Mutations in a nanobody modelled against a Planctomycetota ferredoxin domain

The target was a (2Fe-2S) ferredoxin domain-containing protein from Planctomycetota.

Target sequence: MTSDQDSAAPAAPLTTKVKPPAQILFCKGCCCGKTERGLPEVPVDRLKAIWKSEKLNKGVQLTISGCLGPCDLPNVAVVVTPQGTEWYGRLDGDAHYDAIIDWARACLAEGSALPMPKSLEPNRFERF

Starting nanobody, numbered sequentially along the chain: QVQLQESGGGLVQAGGSLRLSCAASGRTDSIFSMGWFRQAPGKEREFVAAITWRRGFTYDADSVKGRFAISRDNAKNTVYLQMNSLKPEDTAVYYCAALESPYGFLSVEGYDYWGQGTQVTVSS

Structure prediction before any mutation:
């Protein structure tokens, strides 16, 4: 009935060397970062410089993505953690990006995925 | 609450060194980070250095990088600022500060508890 089927162990699952507690993806493209249309800048160079100089990828992996879909809420970011995803829209200006940078610093310092600062709660939206 | 007491300020000639201390007391088990800030006459208070309490990550302002070093002594609930290669522009009142929230530990606005400050004067 079933006993003769167990002759081999399954292959080990794939692994990766780097397991930061969180990842953030910033939308760049489609509507996000279209300053020629009067929409807010995505400060890609600033974000990359800070992530490099402070080695923030060990706490939060930075990804600059193409369009993430919600073109009616520029500028968009998505946070990915073991607990799930969180979507943020209408990111505009230094106050929003400074809060995200502070969040990334805290995640690195703690070694875990912390909640986004309360100042960004108005920017949170449900994607699905 | 958290109380902070700085010590170690004074007069020093350019090129010299000082070590500041800040002892924390009260509800210290809630501290996320401690930092040093400074305010020169006519200027806004500015970030100098910070250290996270649990894991000991350190951060330095660009203006002092390579010259100042923050450290801590867990047993004494004390943080230190070693200041080397001092310049006249380092002259300021130095404040110790403590923060319970994990956010904003590199900015003045993030800190809720402050010491009274200690004067550092660097003569030319």
């Amino acid at each position: 009935m079933t006993s003769d089927q167990d002759s081999a162990a399954p292959a080990a699952p794939l692994t990766t060397k780097v397991k930061p507690p969180a990842q953030i993806l910033f939308c760049k493209g489609c509507c996000c970062g279209k300053t020629e249309r009067g929409l807010p800048e995505v400060p890609v160079d600033r974000l990359k410089a800070i992530w490099k100089s402070e080695k923030l990828n060990k706490g939060v992996q930075l990804t600059i993505s193409g369009c993430l879909g919600p073109c009616d809420l520029p500028n968009v970011a998505v946070v990915v953690t073991p607990q799930g995803t969180e979507w943020y829209g209408r990111l505009d200006g230094d106050a929003h990006y400074d809060a995200i940078i502070d969040w990334a610093r805290a995640c690195l310092a703690e070694g875990s995925a912390l909640p986004m600062p309360k100042s960004l709660e108005p920017n949170r939206f449900e994607r699905f | 609450q958290v109380q902070l007491q700085e010590s170690g300020g004074g007069l020093v000639q350019a090129g010299g060194s000082l070590r500041l201390s800040c002892a924390a007391s009260g509800r210290t088990d809630s501290i996320f980070s401690m930092g040093w800030f400074r305010q020169a006459p006519g200027k806004e208070r500015e970030f100098v250095a910070a250290i996270t309490w649990r894991r000991g990550f350190t951060y330095d302002a660009d203006s002092v990088k390579g010259r100042f070093a923050i450290s801590r002594d867990n047993a004494k609930n004390t943080v230190y600022l070693q200041m080397n290669s001092l310049k006249p522009e380092d002259t300021a009142v130095y404040y110790c500060a403590a923060l319970e929230s994990p956010y904003g530990f590199l900015s003045v606005e993030g800190y809720d508890y402050w010491g009274q400050g200690t004067q550092v004067t660097v003569s030319s």

All structures and changes in binding described here were predicted by computation, and none was measured.

The first design placed tryptophan instead of Tyr59 in the binder's CDR2 and isoleucine instead of Pro102 in its CDR3, and the pair was predicted to be harmful. In the starting nanobody, which served as the baseline, Tyr59 only grazed the target's Arg105 and Ala109, while Pro102 rested against the target's Leu114. The mutant could not be placed on the target with confidence, so neither new side chain had contacts to interpret, and the two effects could not be separated.

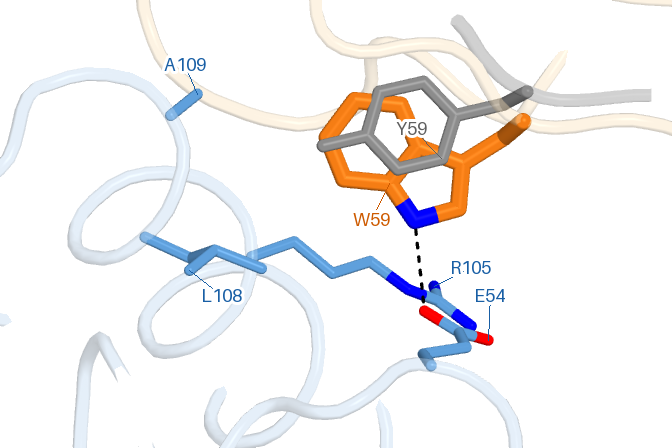
Tryptophan in place of Tyr59 near target Glu54, Arg105, Leu108 and Ala109, with the old side chain in gray, the new one in orange and the target's residues in blue. In every panel, a dashed line is a polar contact in that particular model; the text counts only contacts that most of the models share.

Lysine in place of Tyr103, in CDR3, was predicted to be very harmful. The tyrosine had packed against the target's Trp103, Ala106, Leu114 and Pro117 and formed a hydrogen bond to the backbone of its Pro115. No reliable binding mode emerged with lysine. A flexible, charged chain was probably a poor substitute for a flat ring in this largely nonpolar site.

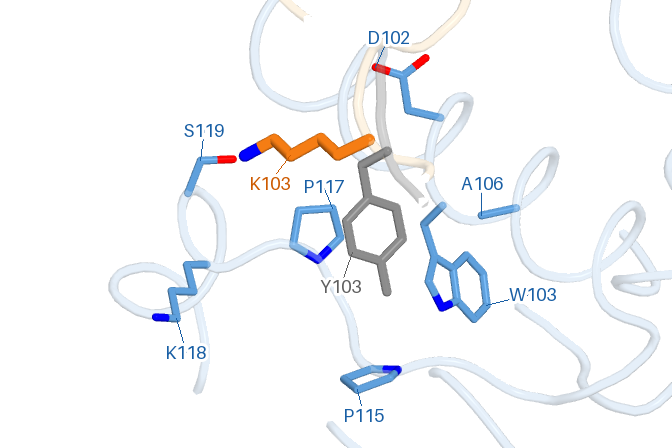
Lysine in place of Tyr103, laid onto the baseline's pose, near target Trp103, Ala106, Pro115 and Pro117.

The next design combined asparagine in place of Thr52, in CDR2, with isoleucine in place of Pro102, and was predicted to be strongly harmful. Thr52 had lain against the target's Ala109 and Pro102 against its Leu114, but the mutant's position was uncertain. Asparagine is more polar than threonine, and isoleucine lacks the ring with which proline restrains a loop. Either difference could have mattered.

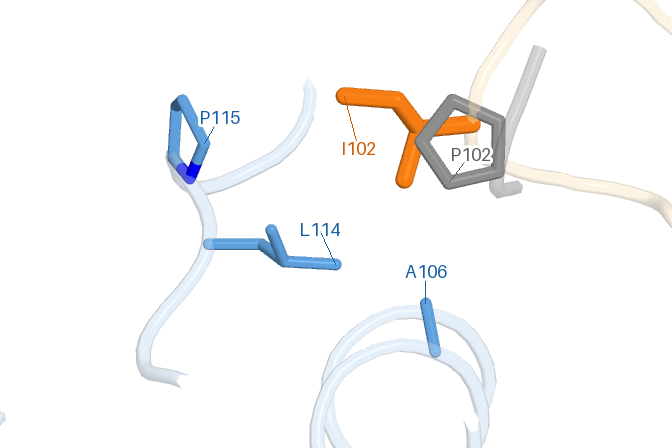
Isoleucine in place of Pro102, near target Ala106, Leu114 and Pro115.

With isoleucine in place of Tyr103, the predicted effect was severely harmful. The model found no dependable replacement for the tyrosine's arrangement among the target's Trp103, Ala106, Leu114 and Pro117. Isoleucine is hydrophobic, but it is shorter than tyrosine and has no hydroxyl to offer the backbone of Pro115, which suggested that nonpolar character alone was insufficient.

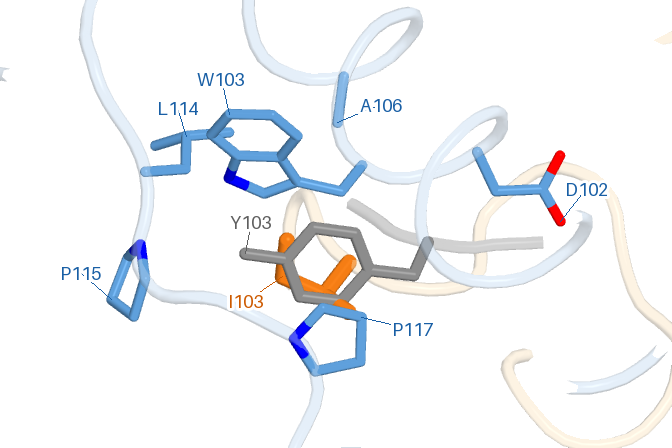
Isoleucine in place of Tyr103, near target Trp103, Ala106, Leu114, Pro115 and Pro117.

Methionine in place of Arg55, in CDR2, was predicted to do great harm. The arginine had packed against the target's Glu110 and hydrogen-bonded to its backbone, at the end of a helix. With methionine, the complex was no longer confidently modelled. Helix ends often expose carbonyl oxygens that suit a positively charged hydrogen-bond donor, and methionine offered much of arginine's length without that chemistry.

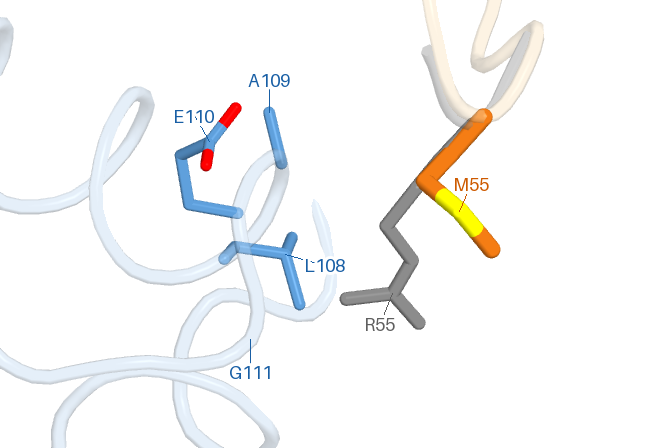
Methionine in place of Arg55, laid onto the baseline's pose, near target Leu108, Ala109, Glu110 and Gly111.

Tyrosine in place of Arg55, together with methionine in place of Leu106 in CDR3, was predicted to be highly harmful. The mutations removed the arginine that held the target's Glu110 and the leucine that leaned on its Arg105, and left no trustworthy pose. Losing the arginine was a plausible cause, given the preceding design, although the mutation at position 106 could also have contributed.

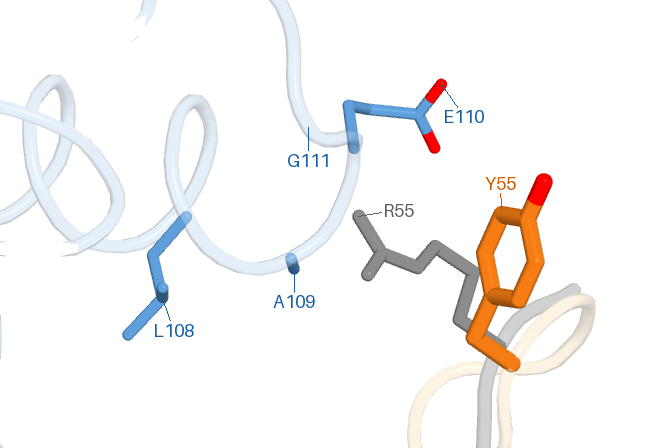
Tyrosine in place of Arg55, laid onto the baseline's pose, near target Leu108, Ala109, Glu110 and Gly111.

Asparagine in place of Phe105, in CDR3, was predicted to be very harmful. The phenylalanine had packed against the target's Arg105, and without it the nanobody could not be positioned reliably. An aromatic ring can cover an arginine's hydrocarbon stem and interact favorably with its charged tip. A small amide presumably supplied too little surface for that role.

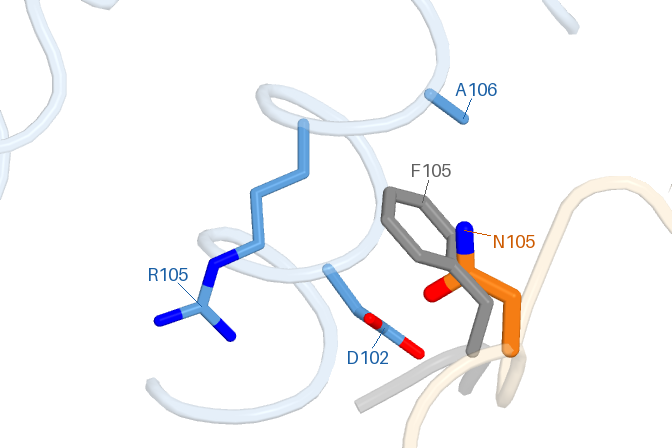
Asparagine in place of Phe105, near target Asp102, Arg105 and Ala106.

For leucine in place of Tyr103, the prediction was a strongly harmful change. The tyrosine's packing and its hydrogen bond to the target's Pro115 gave way to an uncertain complex. Since lysine, isoleucine and leucine had all fared badly, the site appeared to need the ring, the hydroxyl or both.

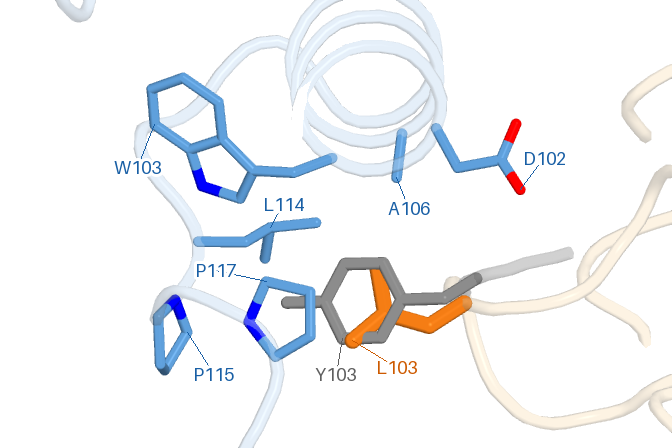
Leucine in place of Tyr103, near target Trp103, Ala106, Leu114, Pro115 and Pro117.

Tyrosine in place of Phe32, in CDR1, was predicted to be very helpful. Both rings packed against the target's Glu110, and the contacts changed elsewhere. The binder's Arg55 gained packing against the target's Ala109 and Gly111, and its Phe105 also reached Ala109, while its Arg54 lost a salt bridge to Glu110. The more polar ring may have suited the acidic neighbor and let the loops settle closer to the helix, though its own contacts did not explain so large a gain. This design became the baseline.

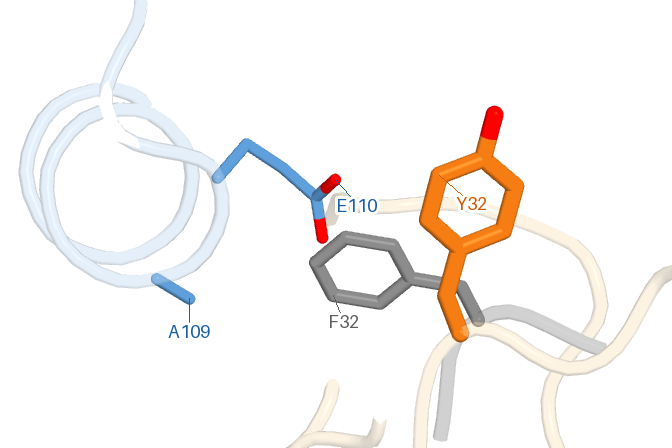
Tyrosine in place of Phe32, near target Ala109 and Glu110.

A design with glycine in place of Thr52 and glutamine in place of Gly104, in CDR3, was predicted to be severely harmful. The threonine's packing on the target's Ala109 disappeared, and the glutamine merely brushed the target's Asp102, as Gly104 had. The binder's Arg54 and Arg55 lost the hydrogen bonds they made in this baseline to the backbones of Glu110 and Leu108, respectively, and Arg55 also left Ala109. These losses clustered in CDR2, hinting that Thr52 supported that loop, but neither mutation was tested alone.

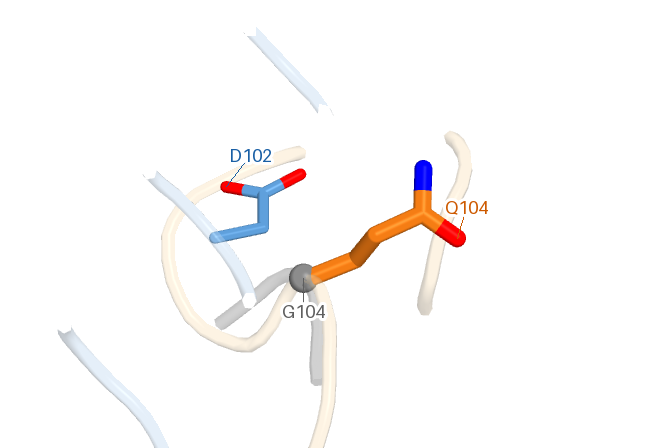
Glutamine in place of Gly104, near target Asp102.

Tryptophan in place of Gly104 was predicted to be helpful. Where glycine had scarcely reached the target's Asp102, tryptophan packed against Asp98, Ala99 and Asp102, and its backbone formed a hydrogen bond to Asp102. The broad indole ring seemed to cover a stretch of helix that had been left unused, outweighing the loss of contact between the binder's Tyr103 and the target's Trp103. The mutation joined Tyr32 in the baseline.

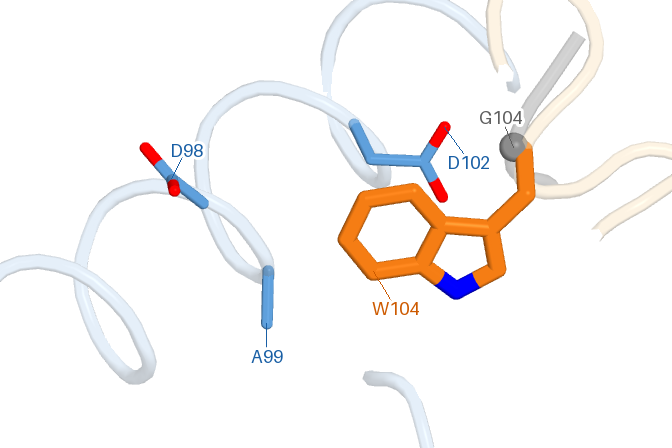
Tryptophan in place of Gly104, near target Asp98, Ala99 and Asp102.

On this baseline, tryptophan in place of Tyr59 was predicted to be very harmful. The tyrosine had made only glancing contact with the target's Glu54, Arg105 and Leu108, and the mutant had no confident placement. The larger ring may not have fitted among the surrounding side chains as they then stood.

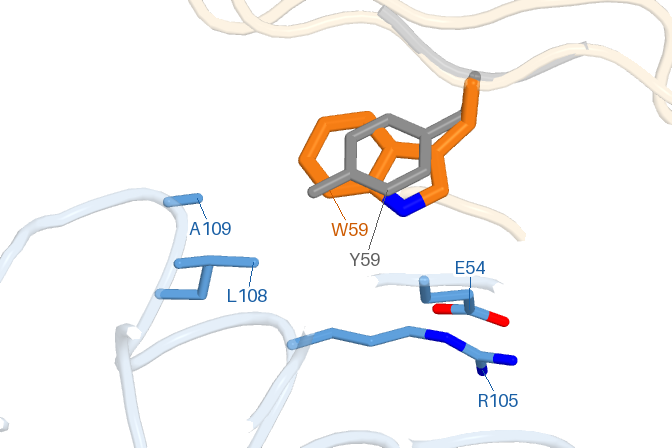
Tryptophan in place of Tyr59, laid onto the baseline's pose, near target Glu54, Arg105, Leu108 and Ala109.

Phenylalanine in place of Arg55 was predicted to cause great harm. The arginine had been hydrogen-bonded to the backbone of the target's Leu108 and packed along Ala109, Glu110 and Gly111. No credible pose remained after the exchange. Like methionine, phenylalanine has neither a charge nor a side-chain donor, which probably left it ill-suited to the helix end.

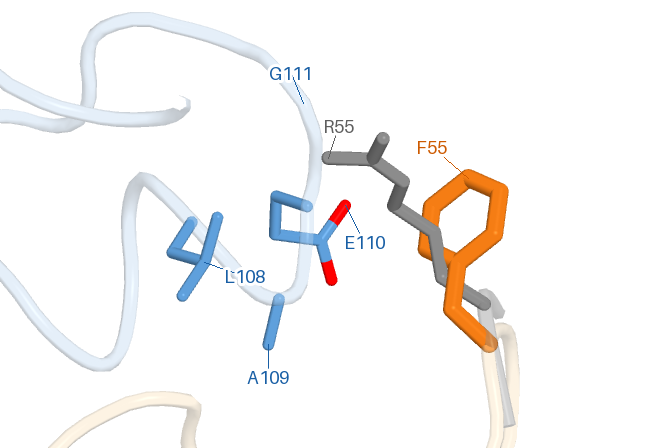
Phenylalanine in place of Arg55, near target Leu108, Ala109, Glu110 and Gly111.

Glycine in place of Tyr32 and tyrosine in place of Arg55 were together predicted to be highly harmful. Both original residues had packed on the target's Glu110, and the arginine had also bonded to the backbone of Leu108. The model could not settle on a complex once they were gone. Their shares of the loss were unknown, but the result agreed with every earlier replacement of Arg55.

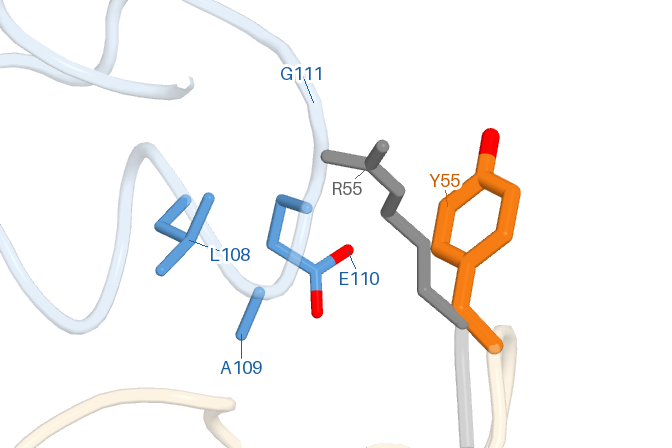
Tyrosine in place of Arg55, laid onto the baseline's pose, near target Leu108, Ala109, Glu110 and Gly111.

Alanine in place of Trp104 was predicted to be harmful. The packing against the target's Asp98, Ala99 and Asp102 and the backbone hydrogen bond were reduced to a faint contact with Asp102. Alanine thus resembled the original glycine, supporting the inference that the benefit came from the large ring and not simply from replacing a flexible residue.

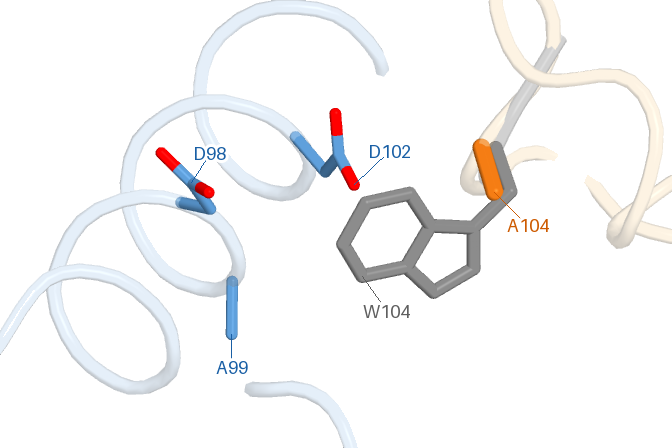
Alanine in place of Trp104, near target Asp98, Ala99 and Asp102.

Leucine in place of Phe57, in CDR2, combined with tryptophan in place of Tyr59, was predicted to be strongly helpful. Phe57 had packed on the target's Leu108 and Ala109, whereas leucine kept only Leu108. Trp59 turned the tyrosine's marginal contacts into packing against the target's Glu54, Arg105 and Leu108, and added a hydrogen bond to Glu54, presumably through its indole nitrogen. Elsewhere, the binder's Pro102 gained contact with the target's Glu110, and its Arg55 lost contact with Gly111.

Tryptophan alone had been predicted to be very harmful on the same baseline, so its effect depended on position 57. The smaller leucine may have made room for the indole, although leucine was never tested by itself. Both mutations were carried into the baseline.

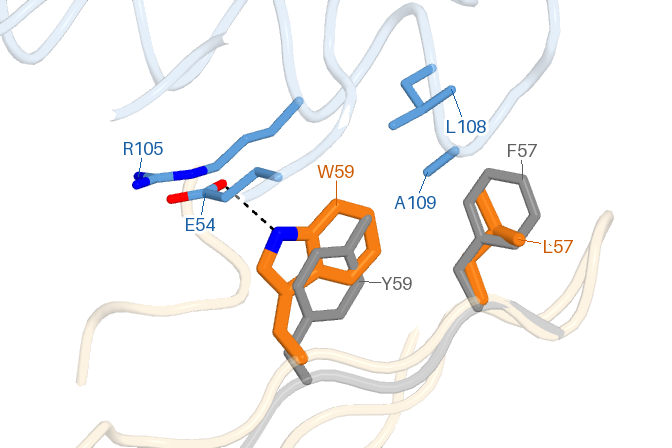
Leucine in place of Phe57 and tryptophan in place of Tyr59, near target Glu54, Arg105, Leu108 and Ala109.

Valine in place of Leu57 was predicted to be harmful. It packed on the target's Ala109 instead of Leu108, and nearby contacts shifted. The binder's Arg55 exchanged its packing on Ala109 for a hydrogen bond to that residue's backbone and packing on Glu110 and Gly111, while its Arg54 and Pro102 both lost contact with Glu110. Valine was perhaps too short to reach Leu108, and the rearrangement apparently did not compensate. Leucine was retained.

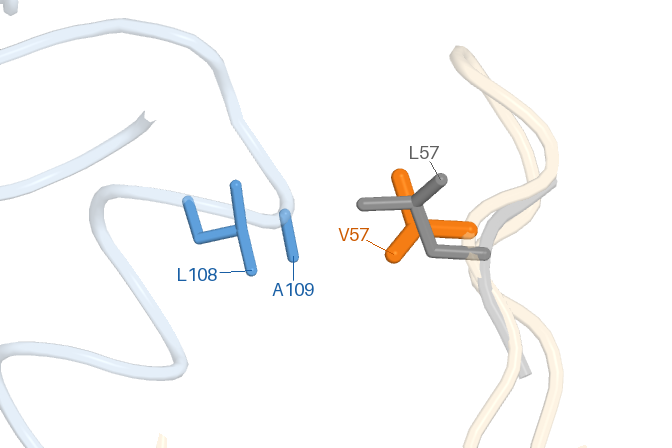
Valine in place of Leu57, near target Leu108 and Ala109.

The best design overall therefore carried tyrosine in place of Phe32, leucine in place of Phe57, tryptophan in place of Tyr59 and tryptophan in place of Gly104. Its interface was modelled with confidence, and its predicted binding was far better than that of the starting nanobody.

Best design: QVQLQESGGGLVQAGGSLRLSCAASGRTDSIYSMGWFRQAPGKEREFVAAITWRRGLTWDADSVKGRFAISRDNAKNTVYLQMNSLKPEDTAVYYCAALESPYWFLSVEGYDYWGQGTQVTVSS

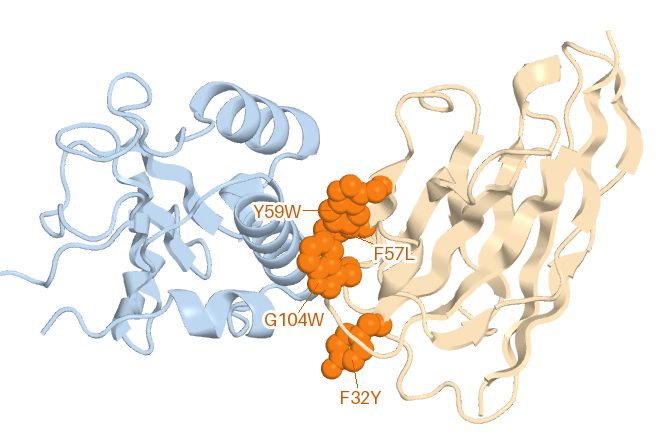
The whole final complex, with the target in pale blue, the binder in pale orange and the side chains that differ from the start as orange spheres.

Taken together, the predictions favored a binder that covered the target's helical surface from Asp98 to Glu110, and the loop beyond it, with large rings and a few well-placed hydrogen bonds. In CDR3, they favored tyrosine at binder position 103 against the target's Ala106, Leu114, Pro115 and Pro117, tryptophan at 104 over its Asp98, Ala99 and Asp102, and phenylalanine at 105 against its Arg105 and Ala109. At the helix end, they favored arginine at binder position 55 to bond with the target's backbone, and tyrosine at 32 beside Glu110. Tryptophan at 59 was favored for reaching the target's Glu54, Arg105 and Leu108 when leucine occupied position 57. The binder's Thr52, Pro102 and Leu106 also made contact, but were changed only in pairs, so their requirements remained less certain.

The predictions argued against lysine or aliphatic residues at binder position 103, very small residues at 104, asparagine at 105, hydrophobic replacements for Arg55, valine at 57, and tryptophan at 59 while phenylalanine remained at 57.